Mutating a nanobody against a TusA family sulfurtransferase

The target is a TusA family sulfurtransferase from Nitrobacteraceae, possibly one domain of it: MPVTKLDLTGLKCPLPALMTRKAMKALSVGDRLEVHCTDPLAVIDIPALIQQSGDQIEASERSGDVIVFFIEKRNAAIANRD

The starting nanobody, numbered sequentially along the chain: QVQLQESGGGLVQPGGSLTLSCAASGYTDSINYMGWFRQAPGKENEGVAAIKASDGSTTYADSVKGRFTISRDNAKDTVYLRMNSLKPEDTAIYYCASLTFSSTGRGLNMYWGQGTQVTVSS

This is the structural model for those sequences.
Amino acid sequence: MPVTKLDLTGLKCPLPALMTRKAMKALSVGDRLEVHCTDPLAVIDIPALIQQSGDQIEASERSGDVIVFFIEKRNAAIANRD
Amino acid sequence: QVQLQESGGGLVQPGGSLTLSCAASGYTDSINYMGWFRQAPGKENEGVAAIKASDGSTTYADSVKGRFTISRDNAKDTVYLRMNSLKPEDTAIYYCASLTFSSTGRGLNMYWGQGTQVTVSS
């Protein structure tokens, strides 16, 4: 499955969440997105966004000030309307 | 599994203050962050503030910096949002949230309270 890396380091809220949403819309089910960010508020913004869209955060890691999220595109967008 | 219970919302005049509380219960040892979101009518949910459980470091949305303070009481697994200098734009339902990593640190669970209404109106 292809993995897209999205470097959002240095960006502040709301940009990391908005750009993650945009990148996820371009993916097909089963594709993966690796998001790198440094805004501490992104630690709650990105998981909230991904939970709402029905996609899945598979893992998260931290290296110094950089937080990395590993996200899988899921076939759940229709269920989220409810 | 974590349960969250908010309190402290209400009606306040512009310039006024409120303090929201959020008590966590259940398997709270796995909480990495607690924080607050808000949703105003017709707008998307937005993050307001977060506090890291391990070291107490805090972060804020730019729109609330200098006016809101997040804090915690580690003994009670409770976080607070002290809101000063409230503006009509702060009117929203405020939600407490906890970010909990799985035991391996690979998956994420986000738990939410029911929300508490804050209305800022003259």
């Amino acid at each position: 499955m292809p993995v897209t890396k999205l470097d959002l380091t240095g960006l502040k809220c709301p940009l990391p969440a908005l750009m993650t949403r945009k990148a996820m819309k371009a993916l097909s089910v089963g594709d993966r997105l690796e998001v790198h960010c440094t805004d501490p508020l992104a630690v709650i913004d990105i998981p909230a966004l991904i939970q709402q869209s029905g996609d899945q955060i598979e893992a998260s890691e931290r290296s110094g000030d950089v937080i990395v999220f590993f996200i899988e595109k899921r076939n759940a967008a229709i269920a989220n309307r409810d | 599994q974590v349960q969250l219970q908010e309190s402290g919302g209400g009606l306040v005049q512009p310039g006024g203050s409120l303090t929201l509380s959020c008590a966590a219960s259940g398997y709270t040892d796995s909480i990495n962050y607690m924080g607050w979101f808000r949703q105003a009518p017709g707008k998307e949910n937005e993050g307001v503030a977060a506090i890291k459980a391990s070291d107490g470091s805090t972060t804020y949305a730019d729109s609330v910096k200098g006016r809101f303070t997040i804090s915690r009481d580690n003994a009670k697994d409770t976080v607070y949002l002290r809101m000063n200098s409230l503006k009509p734009e702060d009117t929203a339902i405020y939600y407490c949230a906890s970010l909990t990593f799985s035991s391996t640190g690979r998956g994420l669970n986000m738990y939410w309270g029911q929300g508490t209404q804050v209305t800022v109106s003259s």

All structures and outcomes here come from computation, and none from an assay.

1. With K52L+T59I, the binder may well bind less tightly, the prediction says. In CDR2, Leu52 removes a positive charge near the target's Arg62 but hardly reaches the surface. Ile59 keeps Thr59's contact with target Pro40 and trades Leu41 for Val43. The pose also shifts, so the cost is hard to assign to either mutation.

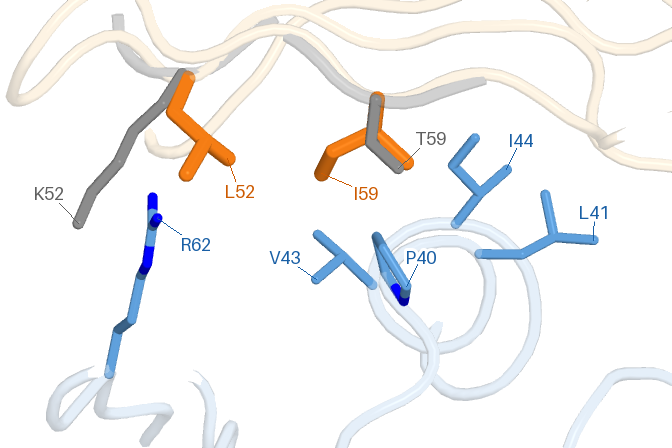
K52L+T59I near target Pro40, Leu41, Val43 and Arg62, with old side chains gray, new ones orange and target residues blue. Dashes in these pictures mark polar contacts in a single prediction; the description keeps to bonds found in a majority of the models.

2. L99H+R106K, both in CDR3, is predicted to make a worse binder. His99 retains Leu99's packing on target Pro47 and adds packing and a backbone hydrogen bond at Val43. However, Lys106 gives up Arg106's faint contact with target Ala59 and Ser60, and the binder's Met110 leaves target Ile44. Those losses may outweigh the new bond.

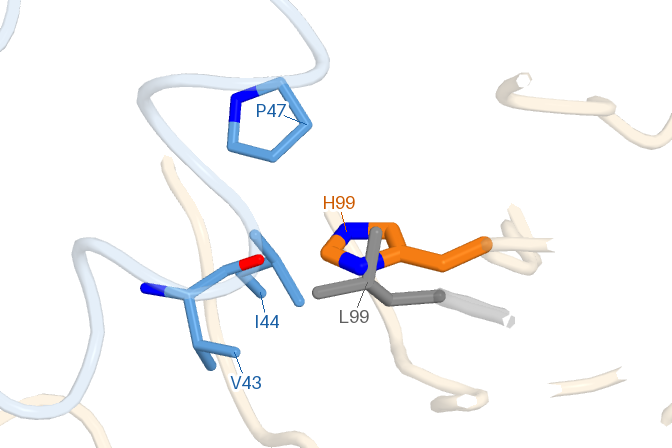
L99H beside target Val43, Ile44 and Pro47.

3. S102G against the parent sequence is a tie in predicted binding. Neither serine nor glycine makes a lasting target contact from this CDR3 position, so there is little to lose. The parent sequence stays.

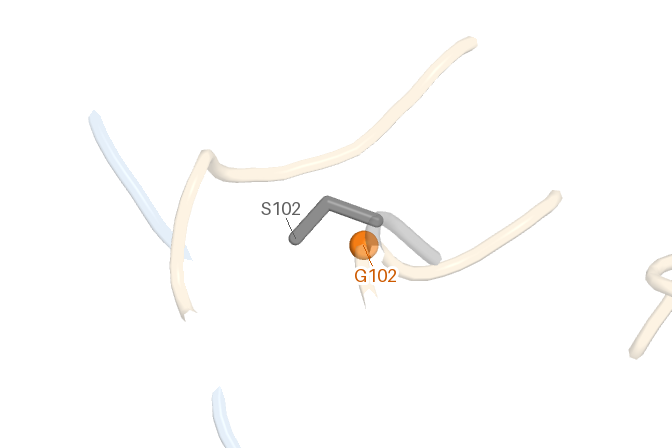
S102G, with no target residue close enough to draw.

4. With D55N+M110I, the binder is expected to bind much as before. Position 55 in CDR2 is off the interface either way. Met110 in CDR3 lies against target Ile44, Pro47 and Ala48 and makes a backbone hydrogen bond to Gln51, whereas Ile110 keeps only Pro47. New framework contacts with target Ile44 and Asp45 may compensate. Neither mutation is kept.

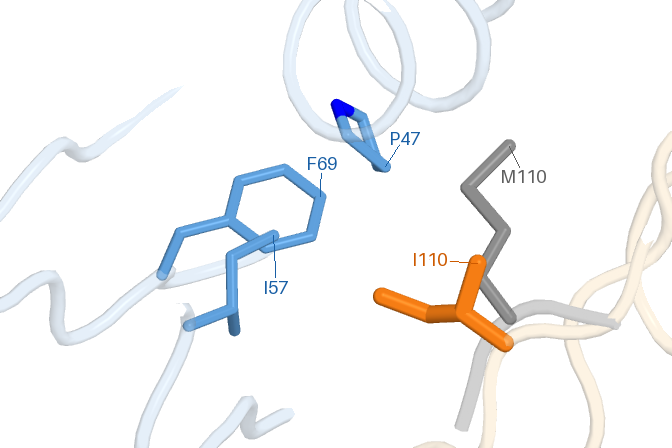
M110I with target Pro47, Ile57 and Phe69.

5. F101L+R106H leaves the modelled interaction essentially undisturbed. Leu101 in CDR3 loses Phe101's contact with target Ser60, while His106 brushes Glu58 instead of Ala59 and Ser60. Apparently neither original side chain contributes much in this pose, and the parent sequence stands.

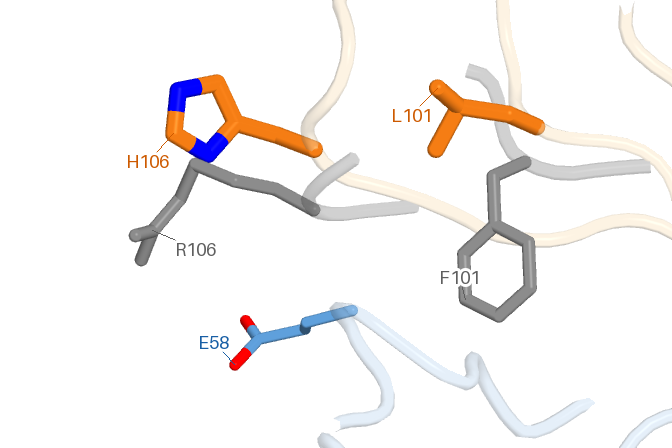
F101L+R106H with target Glu58.

6. If M110F is made, predicted binding improves. Phe110 covers the same helical patch as methionine, target Ile44, Pro47 and Ala48, though the bond to Gln51 goes. A rigid aromatic ring plausibly suits this nonpolar surface better than a flexible chain. The framework also gains hydrogen bonds, from Asn45 to target Gln52 and from Gly47 to target Asp45. This becomes the parent sequence.

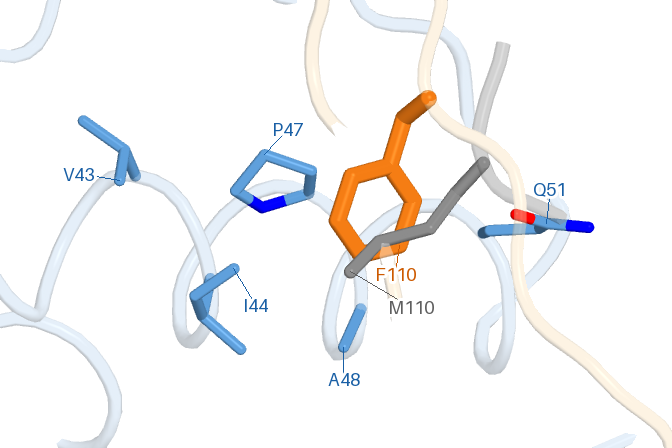
M110F against target Val43, Ile44, Pro47, Ala48 and Gln51.

7. F101L+L108K is probably a neutral change, going by the prediction. Leu101 touches target Ser60 and Arg62, as phenylalanine now does. Lys108 in CDR3 abandons leucine's packing on target Ile57, Ser60 and Phe69 for a hydrogen bond to the backbone of Asp82. The binder's Leu99 picks up Phe69, which may offset the loss. The mutant is not kept.

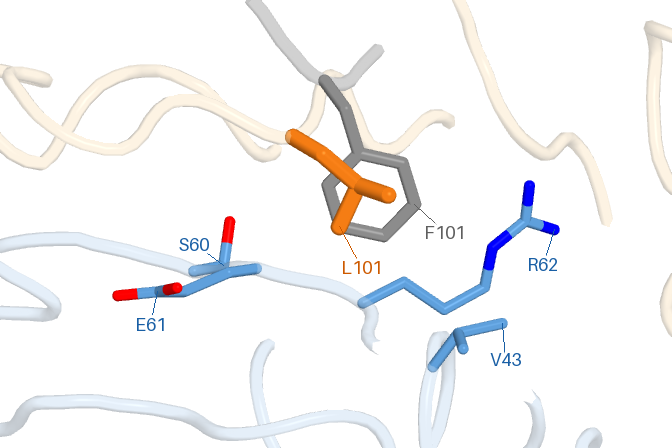
F101L near target Val43, Ser60, Glu61 and Arg62.

8. L99H+S102G+T104R against the parent sequence gives the predicted advantage to the mutant. His99 packs on target Val43, as leucine does, and adds a hydrogen bond to Ser60. Gly102 pairs backbone to backbone with that same serine, and Arg104, where threonine made no steady contact, grazes target Glu58 and Ala59. CDR3 seems to settle along the target's strand. L99H was part of a losing pair earlier and S102G alone was neutral, so context probably matters. All three are carried forward.

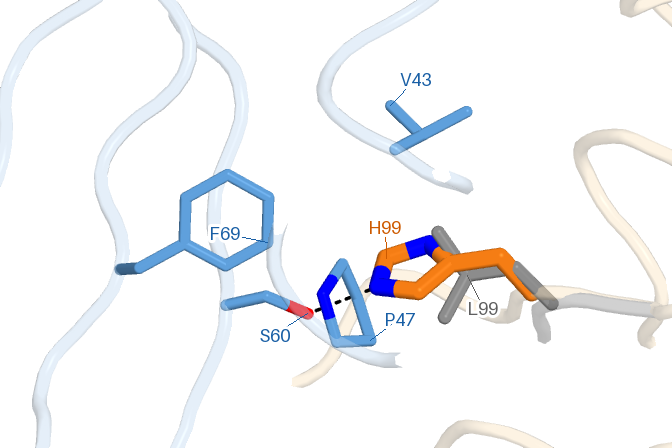
L99H among target Val43, Pro47, Ser60 and Phe69.

9. With G102S+F110L, the binder is expected to bind far less tightly. Ser102 lacks glycine's backbone bond to target Ser60, and Leu110 holds Pro47 and Ala48 but no longer reaches Ile44. The binder's Phe101 also leaves target Val43. Grip on both strand and helix seems to suffer, though the two effects cannot be separated.

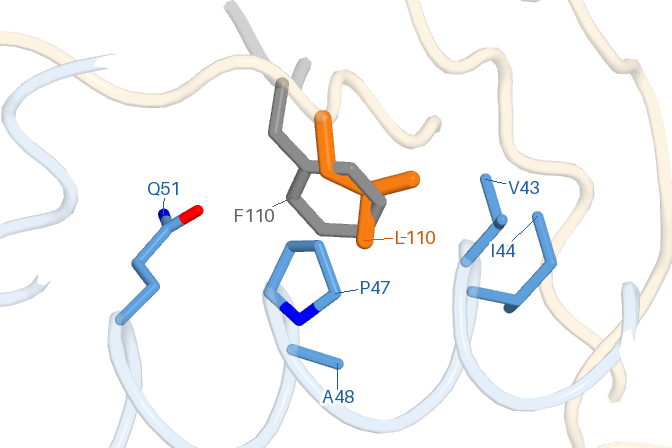
F110L against target Val43, Ile44, Pro47, Ala48 and Gln51.

10. G102D+R106K+L108H leaves the computed interaction about as strong as before. Asp102 also loses the backbone bond to target Ser60, but Lys106 swaps a faint touch on Gln56 for a salt bridge with Glu61. His108 only skims Ser60, where leucine had no steady contact. That bridge and another, from binder Lys52 to target Asp65, may cover the loss. The parent sequence stays.

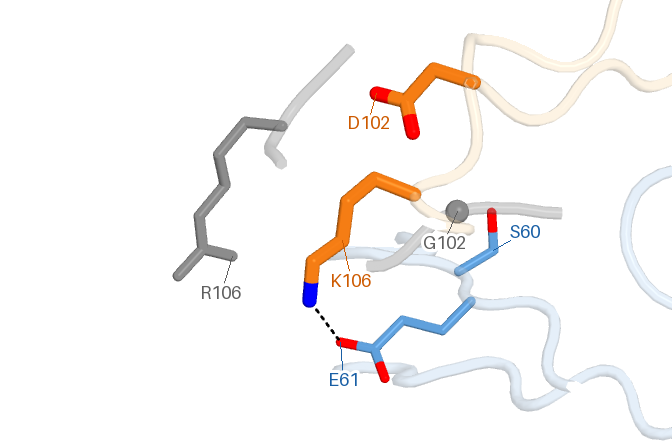
G102D+R106K near target Ser60 and Glu61.

11. If K52E+A53V is made, predicted binding improves. Lys52 puts a positive charge beside the target's Arg62, and Glu52 turns that repulsion into a salt bridge. Position 53 makes no steady contact before or after, so the charge reversal is the likelier cause, although it is not tested alone. The leucine tried earlier offered no such pairing. Both mutations join the parent sequence.

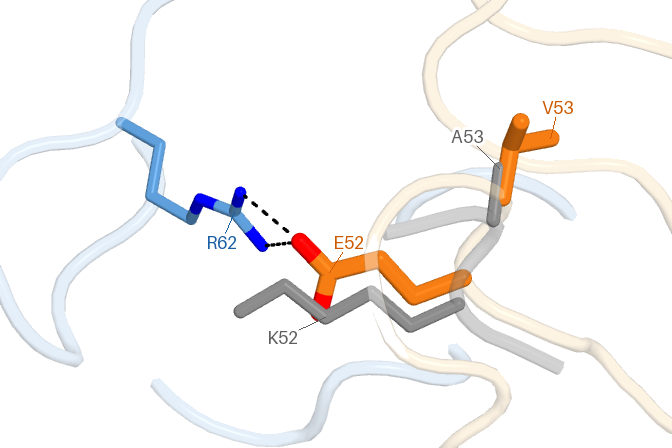
K52E+A53V near target Arg62.

12. H99Y+F101V+F110L is predicted to make a much worse binder. The mutant has no reliable pose, so its contacts cannot explain the result. In the parent sequence, His99 bonds to target Val43 and Ser60, Phe101 spans Val43 and Ser60 through Arg62, and Phe110 covers the helical patch. Enlarging the first and shrinking the other two may disturb too much at once.

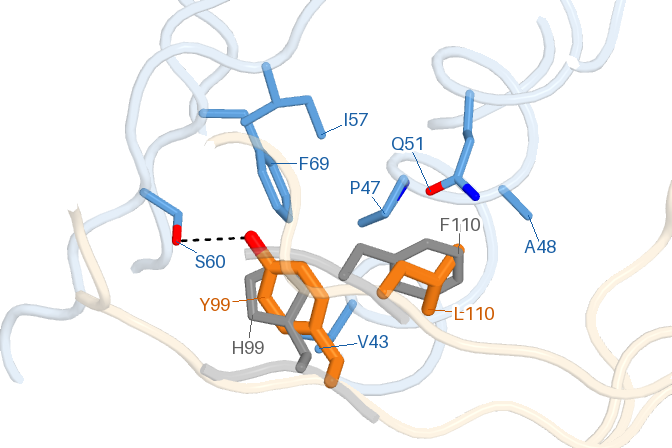
H99Y+F110L with target Val43, Pro47, Ala48, Gln51, Ser60 and Phe69.

13. Y33D+S103E+R104Y against the parent sequence leaves the predicted advantage with the parent. Tyr33 in CDR1 packs on target Pro40 and Val43 and hydrogen bonds to Arg62. Asp33 makes a salt bridge with Arg62 but loses Pro40. Glu103 firms up serine's light contact with target Ala59, while Tyr104 loses arginine's backbone bond to Glu58. The added charge pair evidently does not make up for the other changes.

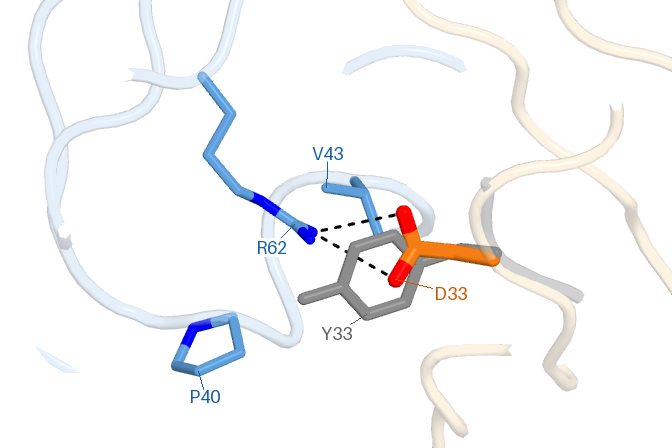
Y33D beside target Pro40, Val43 and Arg62.

14. With F110M, the binder is expected to bind far less tightly. Methionine regains its backbone bond to target Gln51 but misses Ile44, and the pose shifts. The binder's Tyr33 comes off target Pro40, and its framework Glu44 stops packing on Arg21 and Leu49. This single reversion suggests that the ring helps position the whole nanobody.

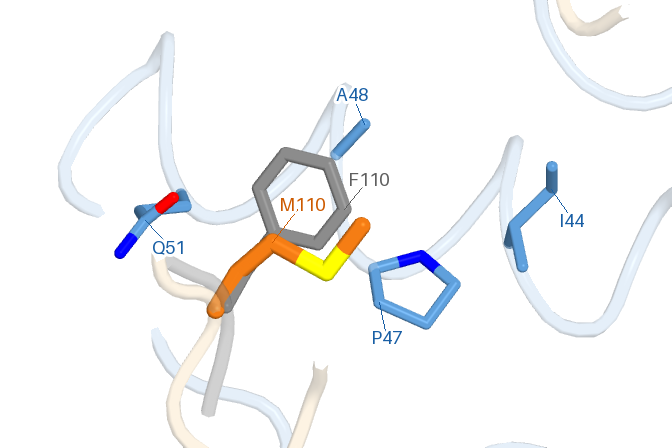
F110M against target Ile44, Pro47, Ala48 and Gln51.

15. H99L+G102S+F110L severely undermines the modelled interaction. No dependable pose emerges, so there are no new contacts to inspect. The mutations remove the histidine that bonds to target Val43 and Ser60, the glycine paired with Ser60, and the ring on Ile44. The result agrees with the other Leu110 mutants, though none isolates that mutation.

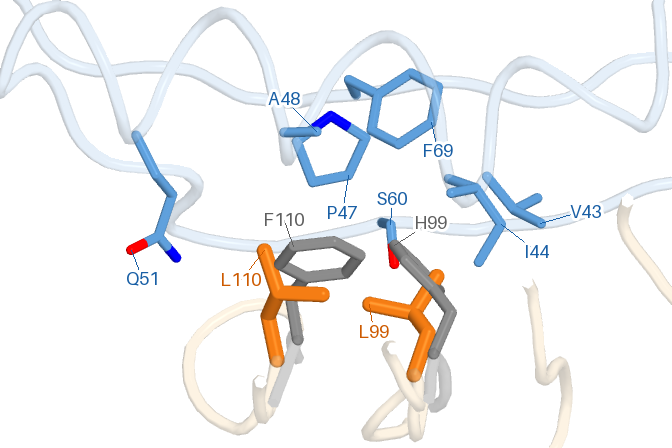
H99L+F110L with target Val43, Ile44, Pro47, Ala48, Ser60 and Phe69.

16. If F101K+R104L is made, predicted binding is badly compromised. Neither new residue holds a target contact, so Phe101's packing on Val43 and Ser60 through Arg62 goes, along with Arg104's backbone bond to Glu58. Leucine was tolerated at 101 in earlier backgrounds, but lysine may be a poor match for a partly nonpolar site next to Arg62.

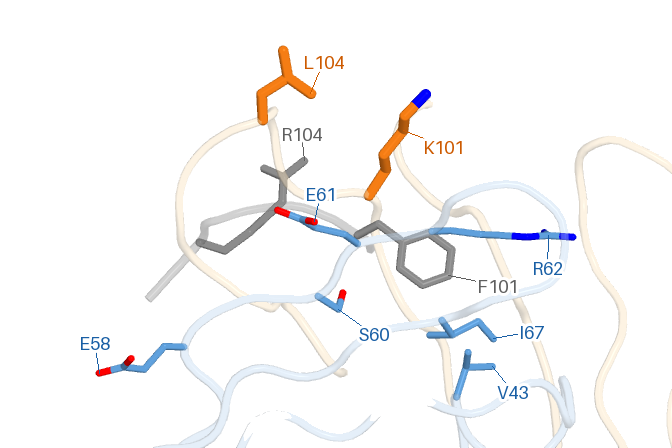
F101K+R104L near target Val43, Glu58, Ser60, Glu61 and Arg62.

The best design is mutant 11, which carries K52E+A53V+L99H+S102G+T104R+M110F. It has a confidently modelled interface and is predicted to bind far better than the start: QVQLQESGGGLVQPGGSLTLSCAASGYTDSINYMGWFRQAPGKENEGVAAIEVSDGSTTYADSVKGRFTISRDNAKDTVYLRMNSLKPEDTAIYYCASHTFGSRGRGLNFYWGQGTQVTVSS

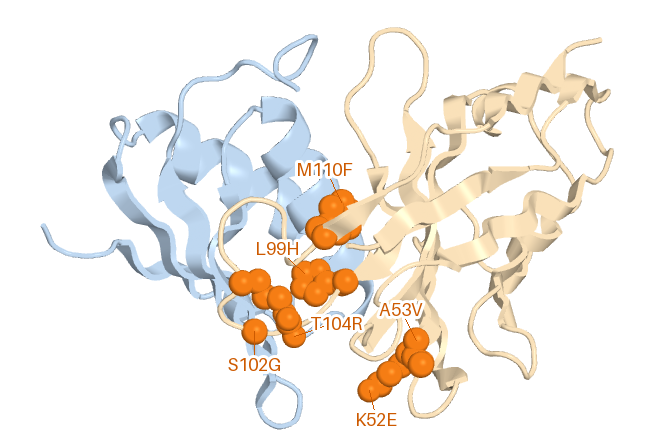
The final complex, with the target pale blue, the binder pale orange and side chains that differ from the start as orange spheres.

For this target, the predictions most clearly favor phenylalanine at binder position 110, covering the helical patch of Ile44, Pro47 and Ala48. With support only from combined mutations, they also favor an acidic residue at 52 facing target Arg62, Tyr33 on target Pro40 and Val43, His99 bonding to target Val43 and Ser60, and a large nonpolar side chain at 101. Gly102 and Arg104 accompany backbone pairing with the target's strand at Ser60 and Glu58, although the bond from 102 appears replaceable. Binder positions 106 and 108 look more forgiving. The predictions argue against smaller aliphatic or flexible replacements for Phe110, positive charge near target Arg62, and giving up aromatic packing merely to add a salt bridge.